# Nanobody mutations at the surface of a bacterial tautomerase

The target is a tautomerase from Gammaproteobacteria, possibly one domain of the full protein. The site is mostly helical, with a few loop residues, and mixes nonpolar and charged side chains.

Target sequence: MPHLRFRAVEKQTVQTLSETLVEALQPLMECPREDFTFEYIESTFFGEGKPSLAYPFVEVLWFDRGQKTQDAAAKIITQHVRGLVGSDIDVAVIFSALNPNAYYDNGEHY

Starting binder, a nanobody (VHH): QVQLVESGGGLVQAGGSLRLSCAASGSIREVLAMGWYRQAPGKQRELVAAITSEGRTQYGDFVKGRFTISRGNAKNTVYLQMNSLSVEDTAVYYCAALVDNLDGTGTLYWGQGTQVTVSS

Predicted starting complex, target first:
């Protein structure tokens, strides 16, 4: 189920991450490889009325696995992104814990 | 930095057993998970088994109860007991360790790989 959304990350970079990052996250999140979705989101950032520097912004939609797993996942995501876009680049990672009763798969919730 | 020492592969007849071992050493704050992936020629690398620092285990669907991952008494050491092997299990088996490094980074380290060959 983990769904990763990438803003301010090039499409080809998201494609590469879908092959490499998933190998690190699979044992940590305890999900089959096919449960992971990597989404590219084209976006423009604004500050003070103008386009601003975009920074990689990664949103993880998941069923919560606790703070320890979350902390580890954030470090791993950050390092894999930096490995492709630059070691000095700011990377934000956020986690949105899904309510199983609010998540419908083919019309039925968990 | 971090090294994985693997052992236990080789040639075995179908229906036989092998035990793989792997130990992680180096500049480690914590090993978050360890386990094995395998890759047969022309196939995508796939998770065989993993065990977390909390002892929870995960197996690939193809394992079907035939393999067991466990922790050893030695620090950061895991074993994979592989029973009822078939020709379809022939692959290179890679130990992998997900490490929280002392410098605060998180890294998946890979071993050199161990050939497992199952003859019919």
């Amino acid at each position: 189920m983990p769904h990763l959304r990438f803003r301010a990350v090039e499409k080809q970079t998201v494609q590469t991450l879908s092959e490499t990052l998933v190998e690190a996250l699979q044992p940590l999140m305890e999900c089959p490889r096919e449960d992971f979705t990597f989404e590219y989101i084209e976006s423009t950032f604004f500050g003070e009325g103008k386009p601003s520097l975009a920074y990689p912004f990664v949103e993880v939609l998941w069923f919560d696995r606790g703070q320890k797993t979350q902390d580890a996942a954030a470090k791993i995501i950050t390092q894999h992104v930096r490995g492709l876009v630059g070691s000095d680049i700011d990377v934000a990672v956020i986690f949105s814990a899904l309510n199983p009763n609010a998540y419908y798969d083919n019309g039925e919730h968990y | 930095q971090v090294q994985l020492v693997e052992s236990g592969g080789g040639l075995v007849q179908a229906g036989g057993s092998l035990r793989l071992s792997c130990a992680a050493s180096g500049s480690i704050r914590e090993v978050l998970a360890m386990g094995w992936y395998r890759q047969a020629p022309g196939k995508q690398r796939e998770l065989v088994a993993a065990i977390t620092s909390e002892g929870r285990t995960q197996y690939g669907d193809f394992v079907k109860g035939r393999f067991t991952i466990s922790r050893g008494n030695a620090k950061n050491t895991v074993y994979l007991q592989m029973n009822s092997l078939s020709v379809e299990d022939t692959a290179v088996y890679y130990c992998a360790a997900l490490v929280d490094n002392l410098d605060g980074t998180g890294t998946l380290y890979w071993g050199q790989g161990t050939q497992v060959t199952v003859s019919s």

On the target, the site draws on two stretches, E23 to E34 and R65 to Q79. Residues are numbered sequentially along each chain, not by an antibody scheme. All structures and binding outcomes here come from computation, not measurement. Each mutant is made from the best design so far and compared with it.

Mutant 1. Q: Binder D100, in CDR3, forms a salt bridge with target K75. If you try D100L, what outcome for binding do you anticipate? A: A large predicted decline. The mutant has no reliable pose, plausibly because leucine cannot pair with the lysine's charge.

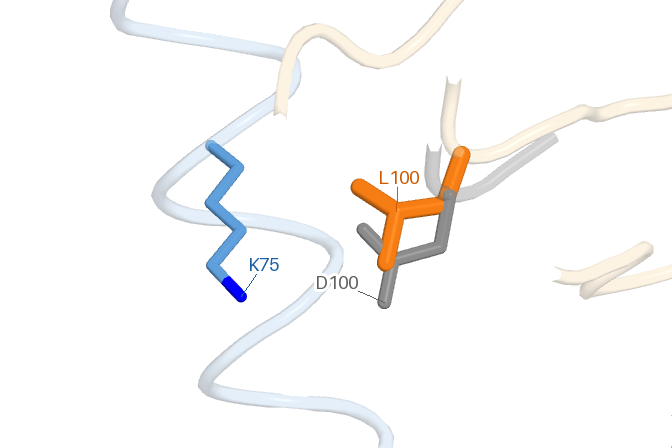
D100L beside target K75, with the old side chain gray, the new one orange and the target blue. These views use one predicted model apiece and draw its polar contacts as dashes; some don't hold up in repeat predictions, and the text doesn't count them.

Mutant 2. Q: The backbone of binder G106, in CDR3, hydrogen-bonds to target Q79. Is G106N predicted to strengthen or weaken binding? A: Predicted to weaken it greatly. The binder's placement becomes uncertain. A polar amide may be a poor match for nearby target A72 and I76.

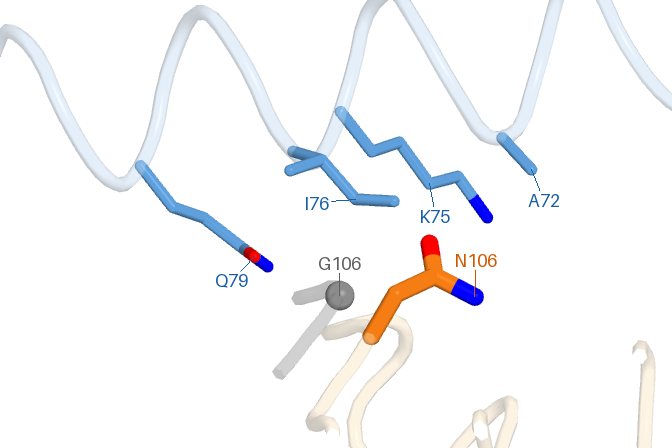
G106N with target A72, K75, I76 and Q79.

Mutant 3. Q: Binder E54, in CDR2, only grazes target K68. Tell me whether the E54D mutant binds better or worse than the best design so far. A: Worse, by prediction, with no dependable pose. The shorter acid may reach the lysine less easily, though so faint a contact explains little.

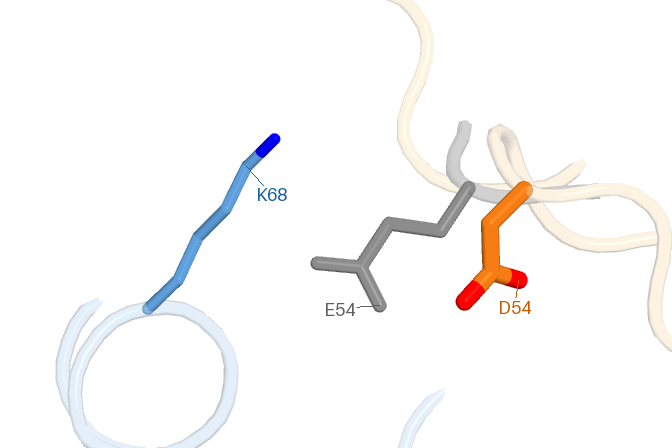
E54D with target K68.

Mutant 4. Q: Binder L108, in CDR3, rests against target E23 and A24. What do you anticipate from L108R? A: A steep decline in predicted binding. No clear arrangement emerges. Arginine could in principle pair with E23, but leucine's nonpolar packing seems to matter more.

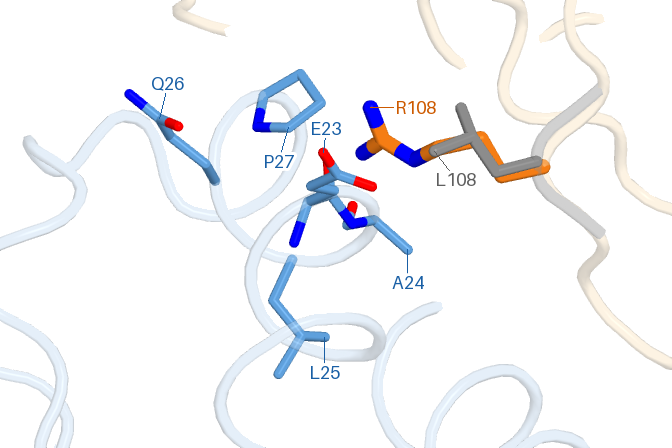
L108R laid onto the earlier design's pose, with target E23 through P27.

Mutant 5. Q: Binder L98, in CDR3, nestles against target L28 and I76. Is L98M expected to strengthen or weaken binding? A: Expected to weaken it. The new contacts are uncertain, but flexible methionine may fit this hydrophobic patch less snugly than a branched side chain.

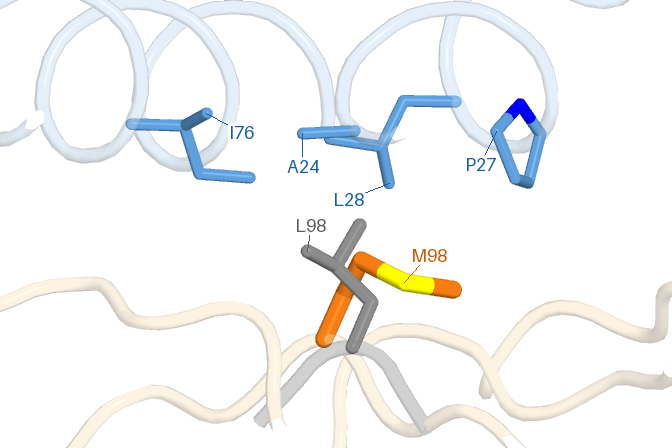
L98M with target A24, P27, L28 and I76.

Mutant 6. Q: Binder R56, in CDR2, lies along target E30 and forms a salt bridge with it. Tell me whether R56H binds better or worse. A: Worse, as modelled, and without a settled pose. Histidine is shorter and mostly neutral, so it probably loses the bridge.

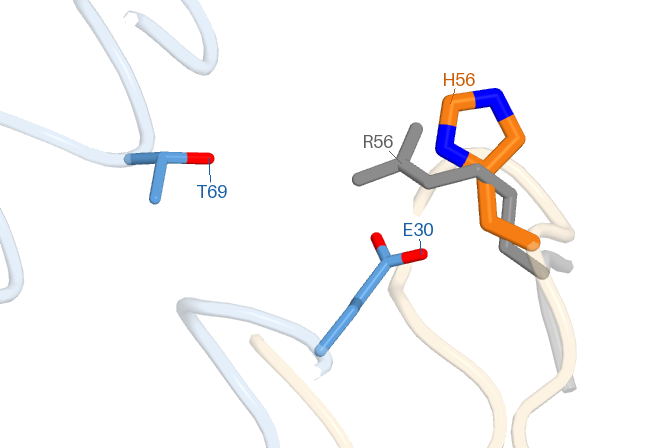
R56H with target E30 and T69.

Mutant 7. Q: Binder T107, in CDR3, brushes target Q79. If you try T107N, what do you expect? A: Essentially no change in predicted binding, and the mutation is not kept. Asparagine lightly touches target H80, while binder L98 gains contact with target A24. Exchanging one marginal polar contact for another apparently matters little.

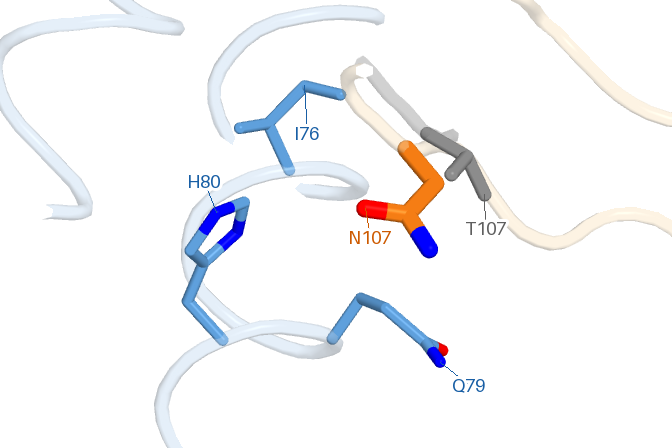
T107N with target I76, Q79 and H80.

Mutant 8. Q: Binder R56 pairs with target E30, and lysine is also positive. Is R56K predicted to strengthen or weaken binding? A: Predicted to weaken it sharply, leaving no trustworthy pose. Charge alone seems insufficient: arginine's reach and flat, hydrogen-bonding guanidinium group may both count.

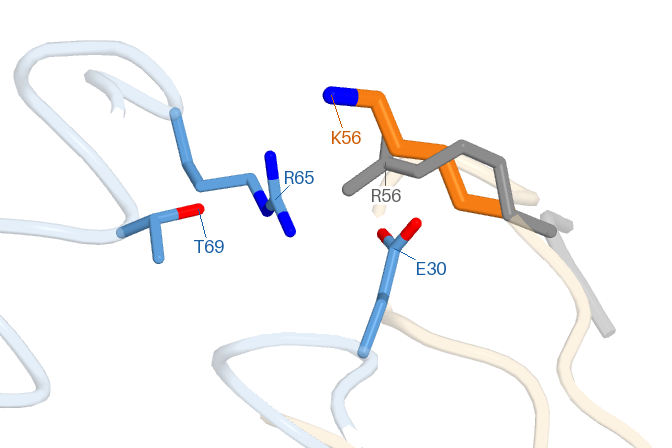
R56K with target E30, R65 and T69.

Mutant 9. Q: Binder R29, in CDR1, sits near the like charge of target K75. Tell me whether R29W leaves the nanobody holding the target better or worse than the best design so far. A: Worse, in the computation. The binder cannot be placed with confidence. Removing an apparent repulsion does not help, and the contacts do not explain why.

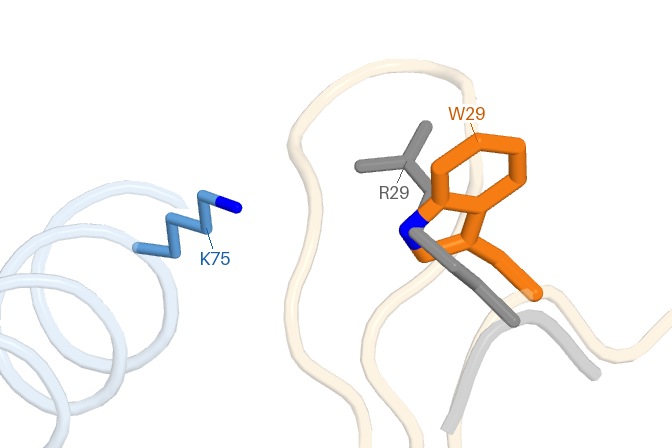
R29W with target K75.

Mutant 10. Q: R56I puts a branched hydrocarbon where the binder's arginine meets target E30. What outcome do you anticipate? A: A large predicted decline. The complex is poorly defined, probably because isoleucine offers neither the length nor the charge to engage the glutamate.

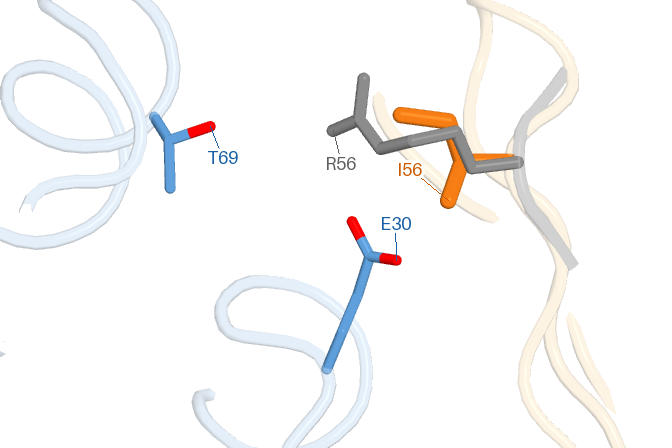
R56I laid onto the earlier design's pose, with target E30 and T69.

Mutant 11. Q: Binder G106 reaches target Q79 through a backbone hydrogen bond. Should G106H strengthen or weaken binding? A: It is predicted to weaken it severely. No convincing pose results. The polar ring may be too bulky so close to the target helix.

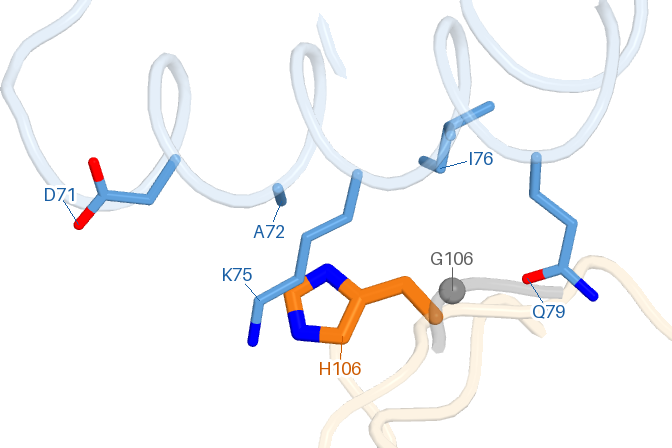
G106H laid onto the earlier design's pose, with target D71, A72, K75, I76 and Q79.

Mutant 12. Q: D100E lengthens the binder acid that pairs with target K75. Tell me whether binding is better or worse. A: Far worse, by prediction, with the binder's position in doubt. Since the charge is unchanged, the bridge or the loop's shape probably depends on aspartate's shorter length.

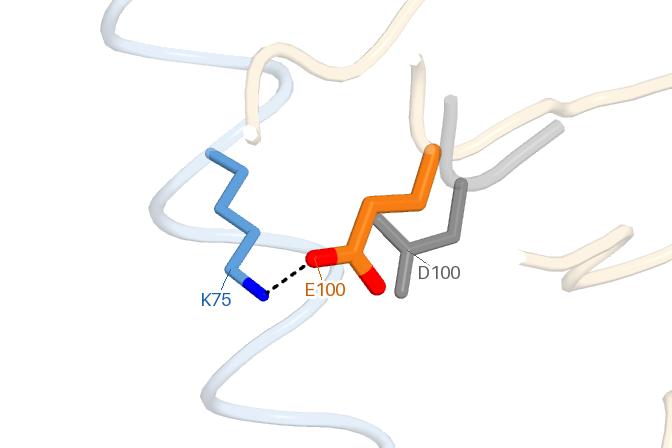
D100E with target K75.

Mutant 13. Q: Binder L98 contacts target L28 and I76. If you try L98I, what do you anticipate? A: A predicted improvement, making this the best design so far. Isoleucine keeps both contacts and adds target A24 and P27. Branching nearer the backbone seems to suit the shape of this nonpolar patch.

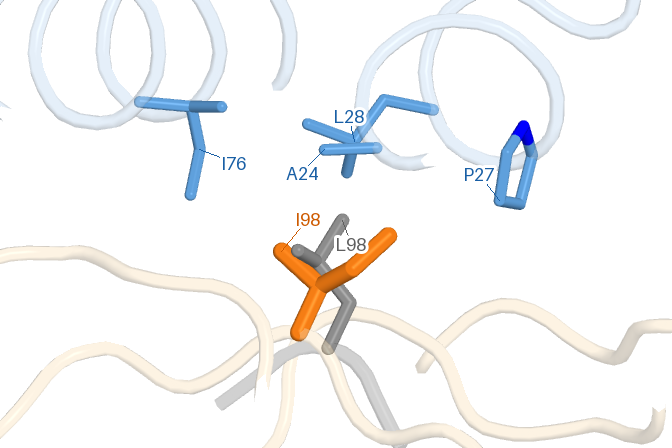
L98I with target A24, P27, L28 and I76.

Mutant 14. Q: R29E reverses the binder's positive charge near target K75. Is it predicted to strengthen or weaken binding? A: Predicted to weaken it. E29 finds no stable partner on the target. Elsewhere, binder E54 settles against target K68, and binder R56 and T105 gain hydrogen bonds to target T69 and Q79, respectively. These gains do not explain the decline; perhaps arginine supports the shape of CDR1.

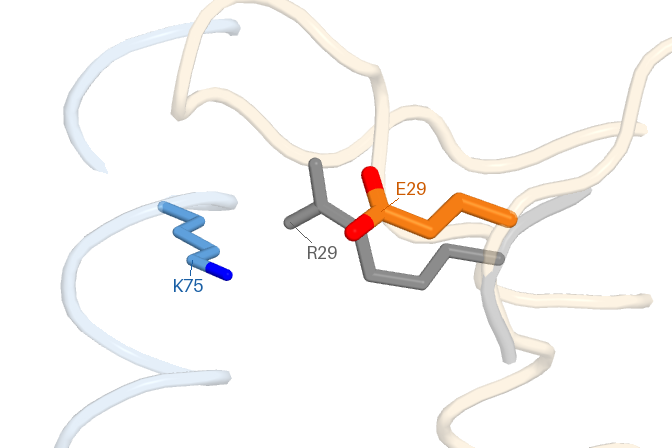
R29E with target K75.

Mutant 15. Q: In the design carrying L98I, binder T107 just skims target I76. Tell me whether the nanobody binds better or worse with T107H. A: Better, as modelled, so the mutation is carried forward with L98I. Histidine leans on target Q79, and its ring likely offers a broader packing surface than threonine or asparagine.

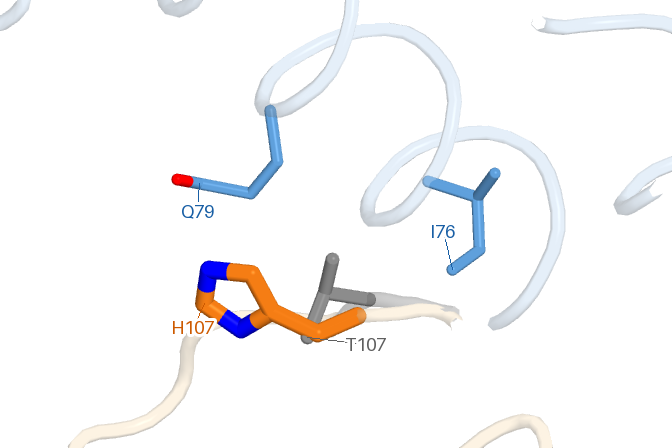
T107H with target I76 and Q79.

Mutant 16. Q: Binder L108 still lies against target E23 and A24. What do you expect from L108H? A: A large decline in computed binding, with no reliable pose. As with arginine, a more polar, differently shaped side chain seems unable to replace leucine's packing.

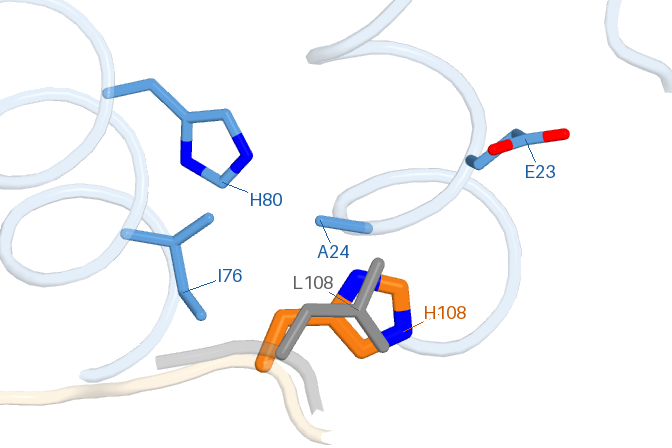
L108H with target E23, A24, I76 and H80.

Mutant 17. Q: Binder G106 now makes only glancing contact with target K75, I76 and Q79. Is G106V predicted to strengthen or weaken binding? A: Predicted to strengthen it, and it joins L98I/T107H. Valine presses against target A72, K75 and I76, and its backbone hydrogen-bonds to Q79. Binder R45 gains a backbone hydrogen bond with target R33, while binder L32 loses target A72 and binder I98 loses target A24 and I76. A compact nonpolar group probably fits here better than asparagine or histidine, although those mutants lack L98I/T107H.

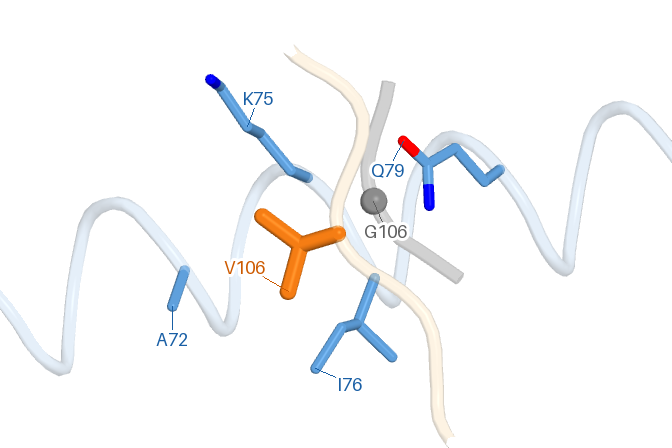
G106V with target A72, K75, I76 and Q79.

Mutant 18. Q: The backbone of binder G104, in CDR3, hydrogen-bonds to target K75. Tell me whether G104Y binds better or worse than the best design so far. A: Neither; predicted binding is about equal, and glycine stays. The backbone bond persists, and the tyrosine ring appears to add nothing useful.

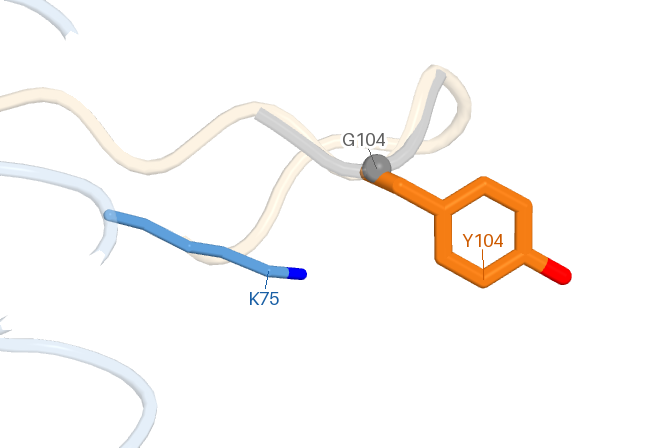
G104Y with target K75.

The best design overall is L98I/G106V/T107H. It is predicted to bind far better than the start, with moderate confidence in its modelled interface.

Final sequence: QVQLVESGGGLVQAGGSLRLSCAASGSIREVLAMGWYRQAPGKQRELVAAITSEGRTQYGDFVKGRFTISRGNAKNTVYLQMNSLSVEDTAVYYCAAIVDNLDGTVHLYWGQGTQVTVSS

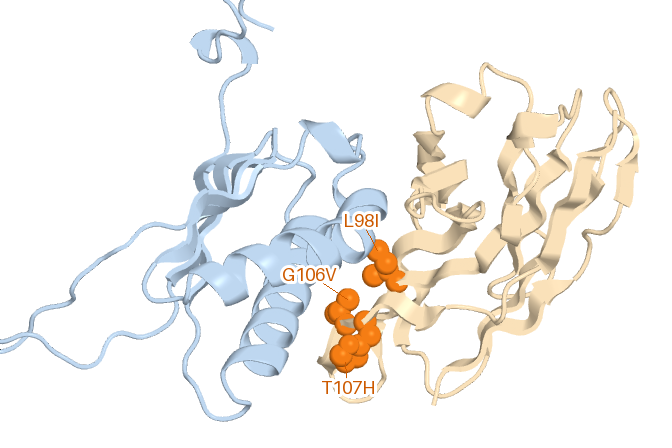
The whole final complex, with the target pale blue, the binder pale orange and the side chains that differ from the start as orange spheres.

What does this target want from a binder? The predictions favor branched nonpolar side chains in CDR3: isoleucine at 98 against target P27 and L28, valine at 106 against target A72, K75 and I76, and leucine at 108 against target E23 and A24. Histidine is favored at 107, though its packing against target Q79 is not evident in the final model. Two charged binder positions appear to need a particular shape as well as a charge: arginine at 56, opposite target E30, and aspartate at 100, whose bridge to target K75 is seen in the starting model but not the final one.

Other binder contacts are untested by mutation. Framework Y37, R45 and W110 gather around target E23, while binder E30 and S53 engage target K68.

The predictions argue against arginine or histidine at binder position 108, asparagine or histidine at 106, and replacing R29 merely because it neighbors a like charge. They also caution against assuming that a similar residue is a safe one, since R56K, D100E, E54D and L98M all lower predicted binding.